Client: The target is a CENP-V/GFA domain-containing protein from Sphingomonadaceae: MIEGGCNCGAVRYRAEGNPIVVAQCHCTNCRRQSGSAFSVNLLFKGAAVSQDGELSVYEDRDTFSGNAVLRKFCGRCGSPVFSEPTDGKGLLIVKAGTLDDPASFVPTVSVWTSTALPWVVLPEGQYAFEKNA

My starting design is a 92-residue minibinder: SMGYRFLAGFFAFLAALLQNEDEDSEKVKRMLEKFKEALRNYLRSLKEKGEFDLKKILAERDEMVSLAGQVSKRQAKKLKKAFDEVLNEFLQ

Here is the predicted structure of the unmutated complex.
């Protein structure tokens, strides 16, 4: 069982099983949403994730994929907790920085490396895609 | 390490399955071929280190096939076939 939440504790979540993929995303939307050089995303089936507490939602329509993404964050403390693509695939993206125990979720893929900051070093042997996988 | 590259190859294949509308696209097929090459290198590395253990390899295969089946049952069958082809080639 994987658990996490926002900085202030108003939102808690739990995910059953392991993430399908752990990825770094270097696109500018992920940088801005995360407030970091890149985001580390755990991809789950949305049905595997449950939460307590309400998240505020920003509908991000100007995405690289052309599909809107629901950016879900804590309205009290601002922590970015989830991103939910609206592409019909039923995925929920958990932001690794909100995990209680993030250390074991090592990214194996990077996407949008075409916009990666030049001082970011990617792990050797990782698959790196200039855009989407 | 070869273990990390092997896992990275598998997850790159899954990422391609998730992000491509056509699961039979050339991108998905190319990622499966790259996974096969990563597996060949991994098996060779294990043999060179004296660490090859068939039961562990089959357990890793079964876990990967199970996870891929959560994304596409058909592609999980292709993954298993590809894995077994490489493994049979290796054991000759």
């Amino acid at each position: 069982m994987i658990e996490g939440g926002c900085n202030c504790g108003a939102v808690r979540y739990r995910a059953e099983g392991n993430p399908i993929v752990v990825a770094q995303c270097h696109c500018t939307n992920c940088r801005r949403q995360s407030g970091s050089a890149f985001s580390v995303n755990l991809l789950f089936k949305g049905a595997a994730v449950s939460q307590d507490g309400e998240l505020s939602v920003y509908e991000d329509r100007d995405t690289f994929s052309g599909n809107a993404v629901l950016r879900k964050f804590c309205g009290r403390c601002g922590s970015p907790v989830f991103s939910e693509p609206t592409d019909g695939k039923g995925l929920l993206i958990v932001k690794a920085g909100t995990l209680d125990d993030p250390a074991s979720f090592v990214p194996t893929v990077s996407v949008w490396t075409s916009t990666a900051l030049p001082w970011v070093v990617l792990p050797e042997g990782q698959y790196a895609f200039e855009k989407n996988a | 390490s070869m273990g990390y590259r092997f896992l990275a190859g598998f997850f790159a294949f899954l990422a391609a399955l998730l992000q491509n509308e056509d699961e039979d696209s050339e991108k998905v097929k190319r990622m499966l071929e790259k996974f096969k090459e990563a597996l060949r290198n991994y098996l060779r590395s294990l043999k060179e280190k004296g660490e090859f253990d068939l039961k562990k390899i089959l357990a890793e295969r079964d876990e990967m096939v199970s996870l891929a089946g959560q994304v596409s049952k058909r592609q999980a069958k292709k993954l298993k076939k590809a894995f077994d082809e490489v493994l049979n080639e290796f054991l000759q």

Where do they meet?

Consultant: Binder helix 1 lies across target strands and loops, near I20, K89, L91, P107, T108 and the stretch from E124 to A133. Helix 2 reaches target Y127, N132 and A133, and helix 3 touches target I20. All structures and outcomes here are computed predictions rather than laboratory measurements.

Client: What about A8→L with F11→E? Binder A8 rests against target Y127, and F11 against target I20 and T108.

Consultant: That mutant scores below the start, which remains the working design. The model cannot place it reliably. Leucine may crowd the interface, or glutamate may bury an unpaired charge, but the two cannot be separated.

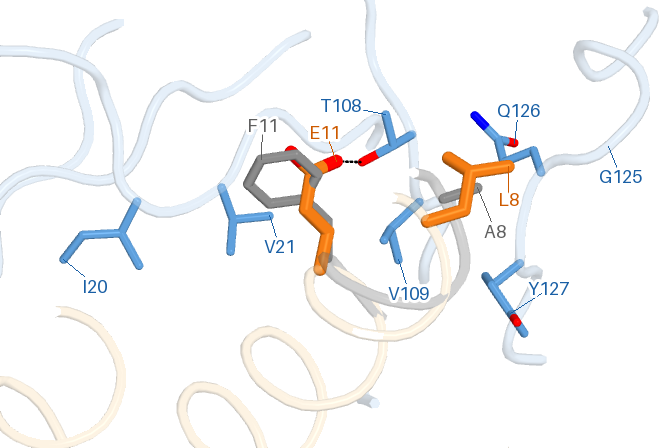
A8→L and F11→E near target I20, T108 and Y127, with old side chains gray, new ones orange and target residues blue. Throughout, dashed lines are the polar contacts of just the one model drawn; the text goes by what most predictions agree on, which may be fewer bonds.

Client: And A16→Q with Q70→N? The original residues only graze target A133 and K45, respectively.

Consultant: The pair is predicted to be harmful, so the start stays. No dependable binding arrangement emerges, and such faint original contacts do not explain why.

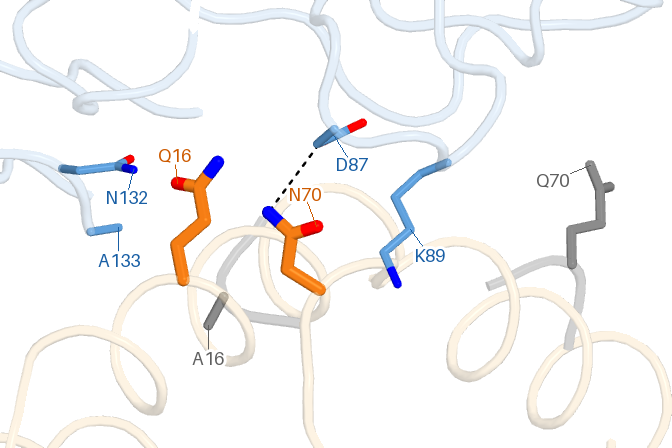
A16→Q and Q70→N with target K89, N132 and A133.

Client: M31, on binder helix 2, leans on target Y127. How does M31→I fare?

Consultant: It is inferior by the score and is dropped. Its placement is uncertain; perhaps branched isoleucine cannot reach the aromatic ring as flexible methionine does.

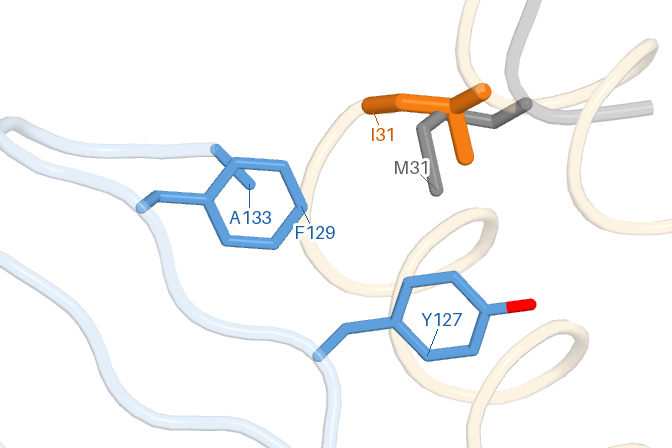
M31→I beside target Y127, F129 and A133.

Client: What of F11→Q with Q70→E? F11 contacts target I20 and T108, while Q70 brushes target K45.

Consultant: This mutant scores far above the start and becomes the working design. Q11 lies against target V21 and hydrogen-bonds to T108 and the V22 backbone, while E70 only skims target I20 and K45. Binder Y4, L7 and V71 gain contacts with target V106, T108 and I20, respectively. Glutamine probably satisfies polar groups that phenylalanine cannot, though neither mutation is seen alone.

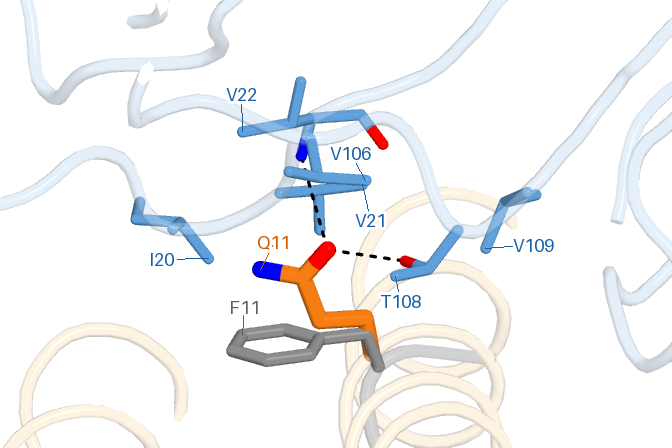
F11→Q among target I20, V21, V22 and T108.

Client: Take G9→A with Q19→G, both on helix 1. G9 hardly reaches target Y127; Q19 touches target N132 and A133 and hydrogen-bonds to the A133 backbone.

Consultant: Together they are predicted to strengthen binding, and both are carried forward. A9 now meets target Y127, G19 keeps only faint contacts, and binder Q11 fits more closely against target T108. Alanine may steady the helix, or glycine may ease the turn at its end.

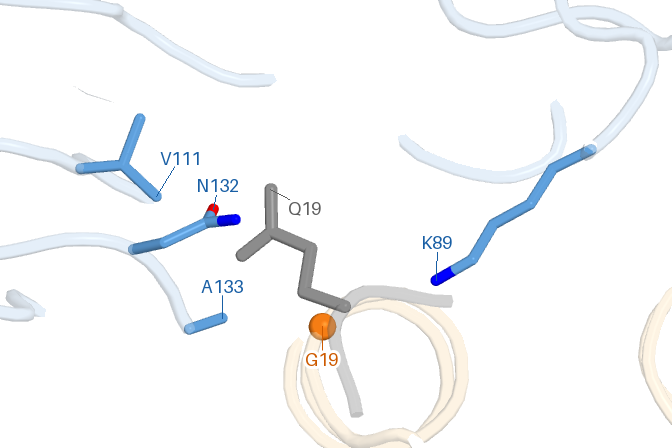
Q19→G near target K89, N132 and A133.

Client: Binder L18 touches target L91, and its backbone hydrogen-bonds to target K89. What does L18→I do?

Consultant: It is predicted to be harmless, with no gain, so leucine stays. Both interactions persist, suggesting that either hydrophobic shape fits.

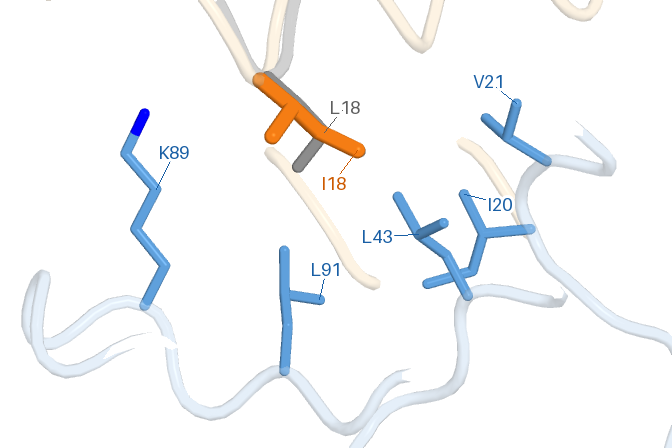
L18→I beside target L43, K89 and L91.

Client: How about Q11→Y with A12→V? Q11 hydrogen-bonds to target V22 and T108, and A12 sits against target Y127.

Consultant: By the model, this mutant is far less likely to bind, and it is discarded. It has no trustworthy placement. Tyrosine probably cannot reproduce glutamine's hydrogen bonds, and valine may be too wide for its spot; either could be responsible.

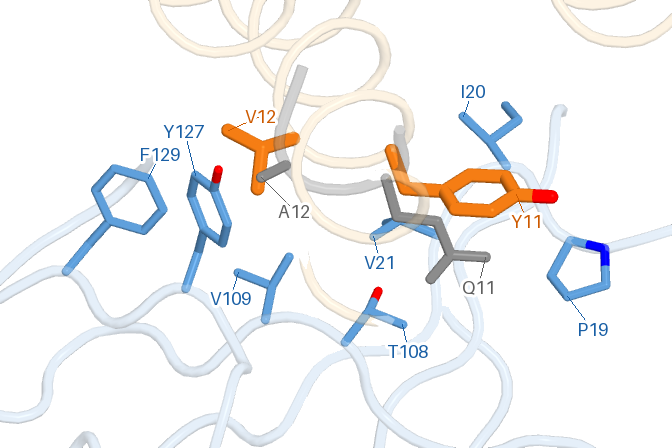
Q11→Y and A12→V with target V21, T108 and Y127.

Client: L14, on binder helix 1, rests on target I20. What happens with L14→N?

Consultant: It is superior by the score and joins the working design. N14 keeps the contact and adds a hydrogen bond to the I20 backbone. Binder E70 also settles against target K45, while Y4 leaves target Q126. The short amide seems suited to an available backbone group on this strand.

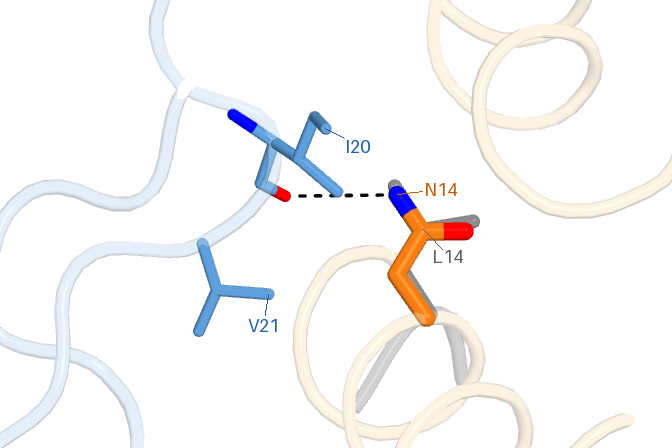
L14→N next to target I20 and V21.

Client: And L7→D with G19→F? L7 contacts target T108; G19 lies just within reach of target K89, N132 and A133.

Consultant: The pair is predicted to weaken binding, so neither is kept. F19 engages target L43, N132 and A133, but D7 nearly loses T108, and binder Y4 and E70 pull away from target V106 and K45. Aspartate, a poor helix former, may cost more than the ring adds, although the ring could also be at fault.

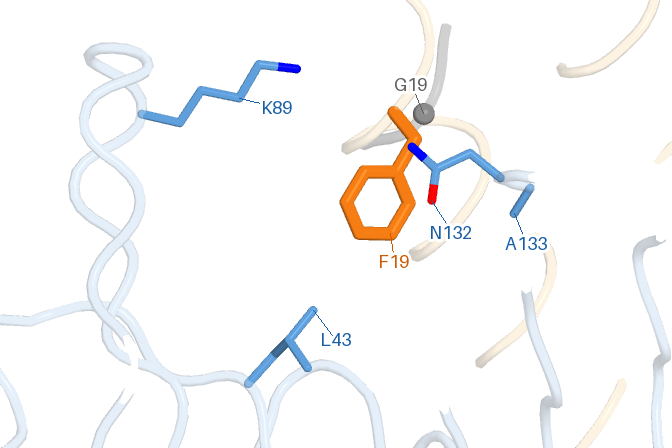
G19→F among target L43, K89, N132 and A133.

Client: Consider K27→R with E63→A. K27, on helix 2, hydrogen-bonds to the backbone of target A133; E63, on helix 3, hydrogen-bonds to target N18.

Consultant: The mutant scores about level with the working design, which stands. R27 retains the backbone bond and reaches target F129, while A63 has no lasting contact. The bond to N18 looks dispensable, unless arginine offsets its loss.

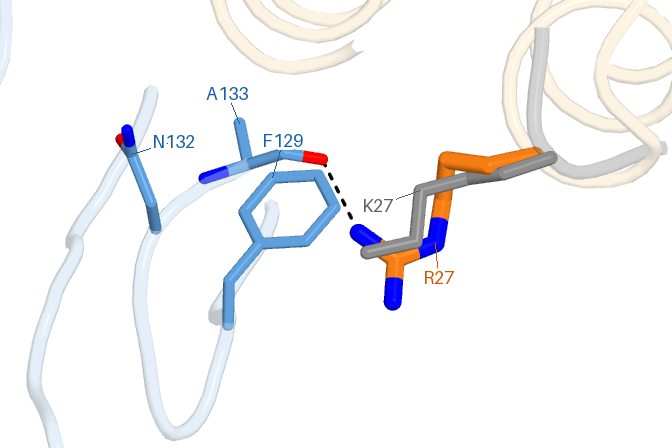
K27→R near target F129, N132 and A133.

Client: What about K27→I alone, replacing that same partner of target A133?

Consultant: It is predicted to be harmless but is not adopted. I27 meets target F129 and loses the hydrogen bond. Apparently that bond matters little, or the nonpolar contact compensates.

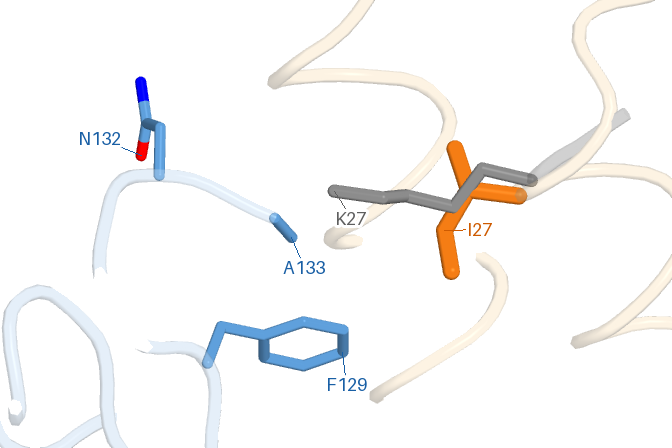
K27→I near target F129, N132 and A133.

Client: How do A9→V and N14→F fare? A9 touches target Y127, and N14 hydrogen-bonds to the backbone of target I20.

Consultant: They score far below the working design and are dropped. F14 touches I20 without the hydrogen bond. V9 scarcely reaches Y127, binder A8 loses that ring, and Q11 fits less closely against target T108. The added bulk may shift helix 1, compounding the lost bond.

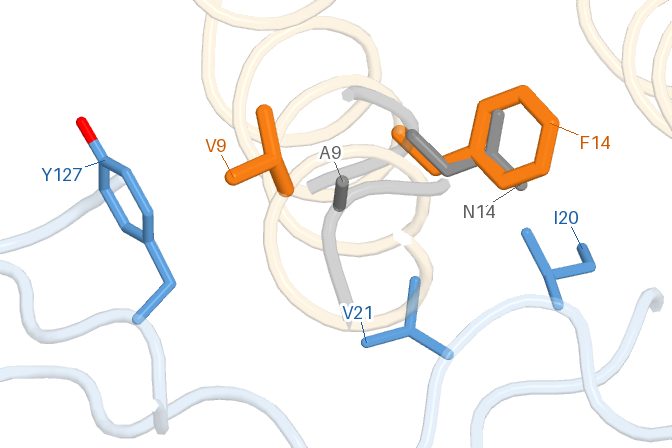
A9→V and N14→F with target I20, V21 and Y127.

Client: Binder A16 has only a glancing contact with target A133. What does A16→R bring?

Consultant: The score is essentially unchanged, so alanine stays. R16 contacts target F129 and A133 and hydrogen-bonds to the A133 backbone, but binder K27 loses its own bond there. That looks like an exchange of partners with no net benefit.

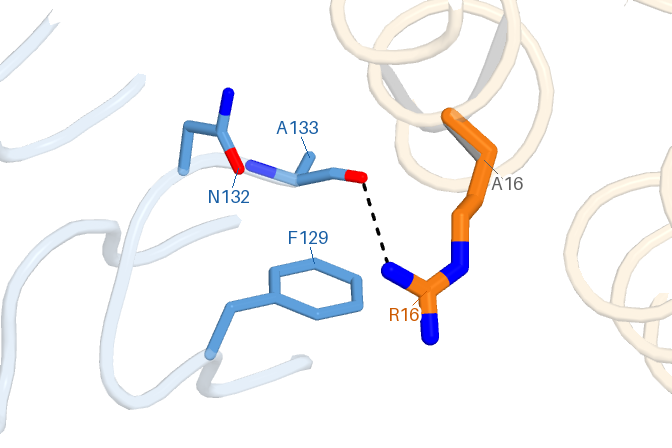
A16→R beside target F129, N132 and A133.

Client: Its neighbor A15 sits against target V21. And A15→K?

Consultant: That mutation is predicted to be harmful and is left out. K15 keeps V21, reaches target L43, V111 and A133, and hydrogen-bonds to N132, so the contacts alone do not explain the result. Stripping water from a charged side chain may cost more than they return.

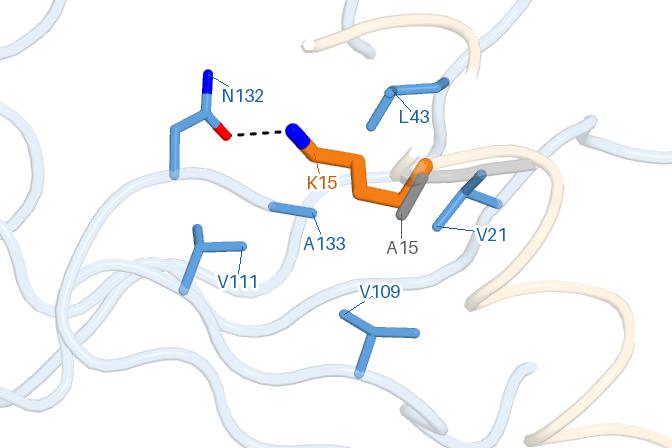
A15→K among target V21, L43, V111 and N132.

Client: What of N14→M with E70→Q? N14 hydrogen-bonds to target I20; E70 touches target K45 and bonds to it through its own backbone.

Consultant: This mutant is inferior by the score, and the working design holds. M14 contacts I20 with no hydrogen bond, Q70 only grazes I20 and K45, and binder A15 loses target V21. That fits a preference for asparagine at position 14, though position 70 may contribute.

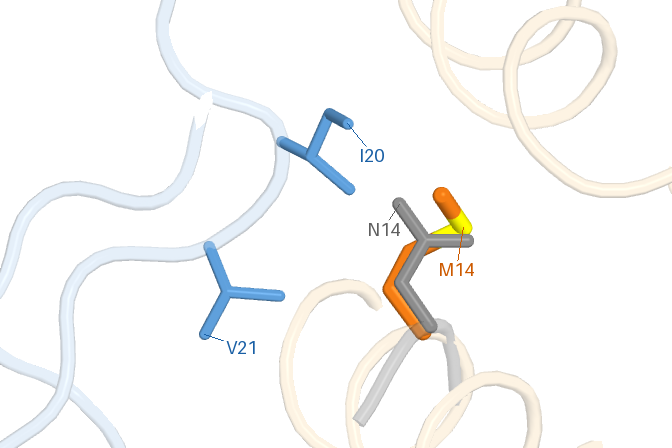
N14→M next to target I20 and V21.

Client: And Q11→W by itself? Q11 nestles against target V21 and T108, hydrogen-bonding to T108 and the V22 backbone.

Consultant: It is predicted to weaken binding greatly, so glutamine stays. W11 touches V21 and V22 but makes neither hydrogen bond. Binder Y4 loses its bond to target P107, and both Y4 and R5 leave target G125. The large ring probably removes a polar anchor and displaces the start of the helix.

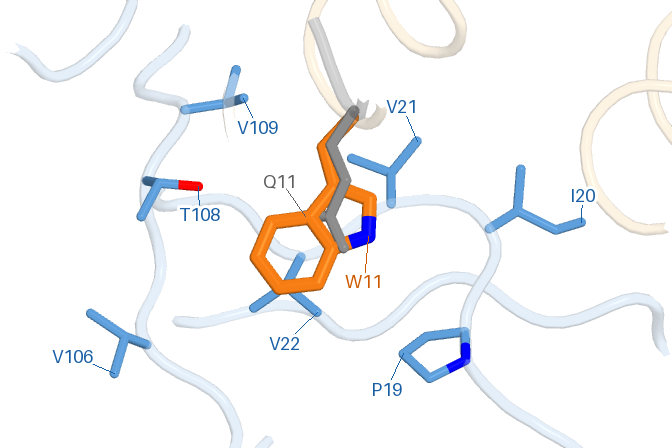
Q11→W among target V21, V22 and T108.

Client: How about A8→R with L18→A? A8 lies against target T108 and Y127, and L18's side chain against target L91.

Consultant: The model makes this mutant far less likely to bind, and it is set aside. R8 keeps its neighbors and hydrogen-bonds to the backbone of target G125, but binder Y4 and R5 lose G125. A18 keeps its backbone bond to target K89 and loses L91. Crowding at position 8, lost hydrophobic contact at 18, or both could explain it.

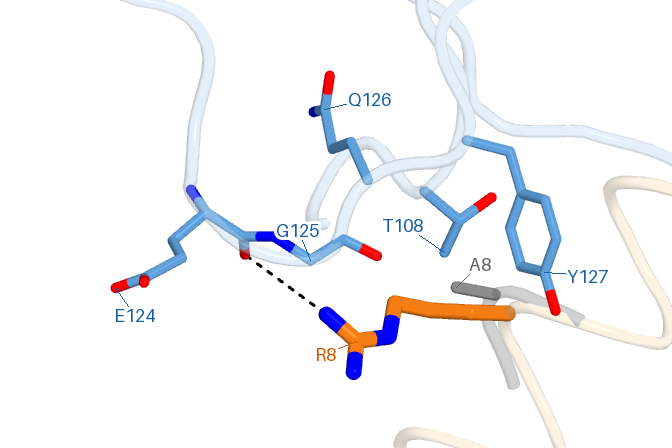
A8→R near target T108, G125 and Y127.

Client: On binder helix 3, E63 hydrogen-bonds to target N18, and L67 touches the same residue. What do E63→V and L67→V do?

Consultant: They leave the score about where it is and are not kept. V63 only brushes N18, V67 meets target I20, and binder E70 loosens against target K45. This part of the interface appears tolerant.

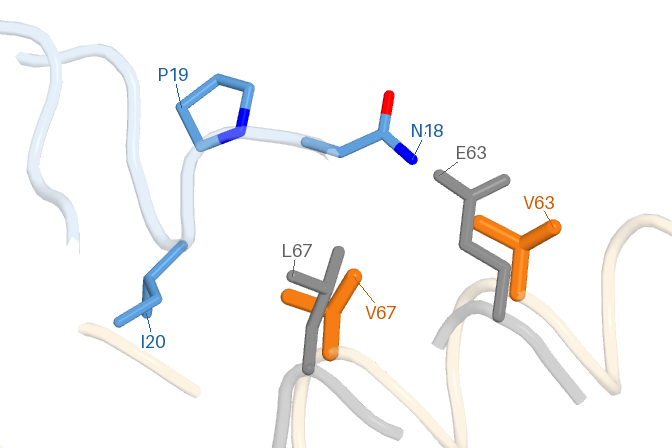
E63→V and L67→V with target N18, P19 and I20.

Client: And K27→R with E70→R? K27 contacts and hydrogen-bonds to target A133, as E70 does to target K45.

Consultant: The pair is predicted to be harmless, leaving the working design as it is. R27 keeps its hydrogen bond and reaches target F129, while R70 preserves both interactions with K45. Since the charge reversal is tolerated, attraction to that lysine is probably unimportant.

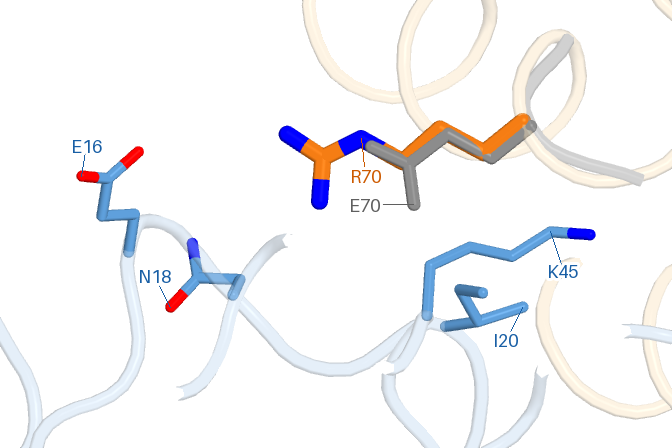
E70→R near target E16, N18, I20 and K45.

Client: Which design comes out best overall?

Consultant: The one carrying G9→A, F11→Q, L14→N, Q19→G and Q70→E. It scores far above the start, and its predicted interface is confident: SMGYRFLAAFQAFNAALLGNEDEDSEKVKRMLEKFKEALRNYLRSLKEKGEFDLKKILAERDEMVSLAGEVSKRQAKKLKKAFDEVLNEFLQ

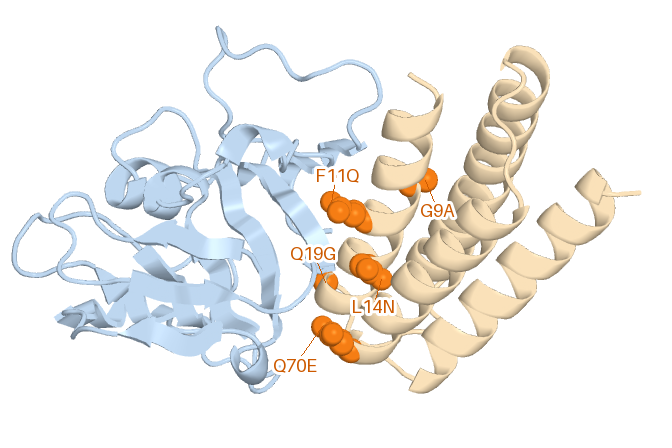
The final complex, with the target pale blue, the binder pale orange and side chains that differ from the start as orange spheres.

Client: So what does this target want from a binder?

Consultant: The predictions favor a helix that offers amide side chains to the target's backbone: binder Q11 for target V22, with a further bond to T108, and binder N14 for target I20. Single mutations support both choices. Around them, the favored design has alanines at 8, 9, 12 and 15, which probably let the helix lie close to target Y127 and V21. Binder Y4 and L7 cover the target loop around T108, and leucine or isoleucine at 18 meets target L91. Glycine is favored at 19, though only ever judged alongside another mutation.

Binder M31 is best kept against target Y127, whereas positions 27, 63 and 67 accept substitutes, and 16 and 70 accept arginine. The predictions argue against aromatic rings at 11, hydrophobic replacements at 14, lysine at 15 and, from paired mutations only, larger residues at 8, 9 and 12. They favor a close fit with well-placed hydrogen bonds over long side chains that merely add contacts.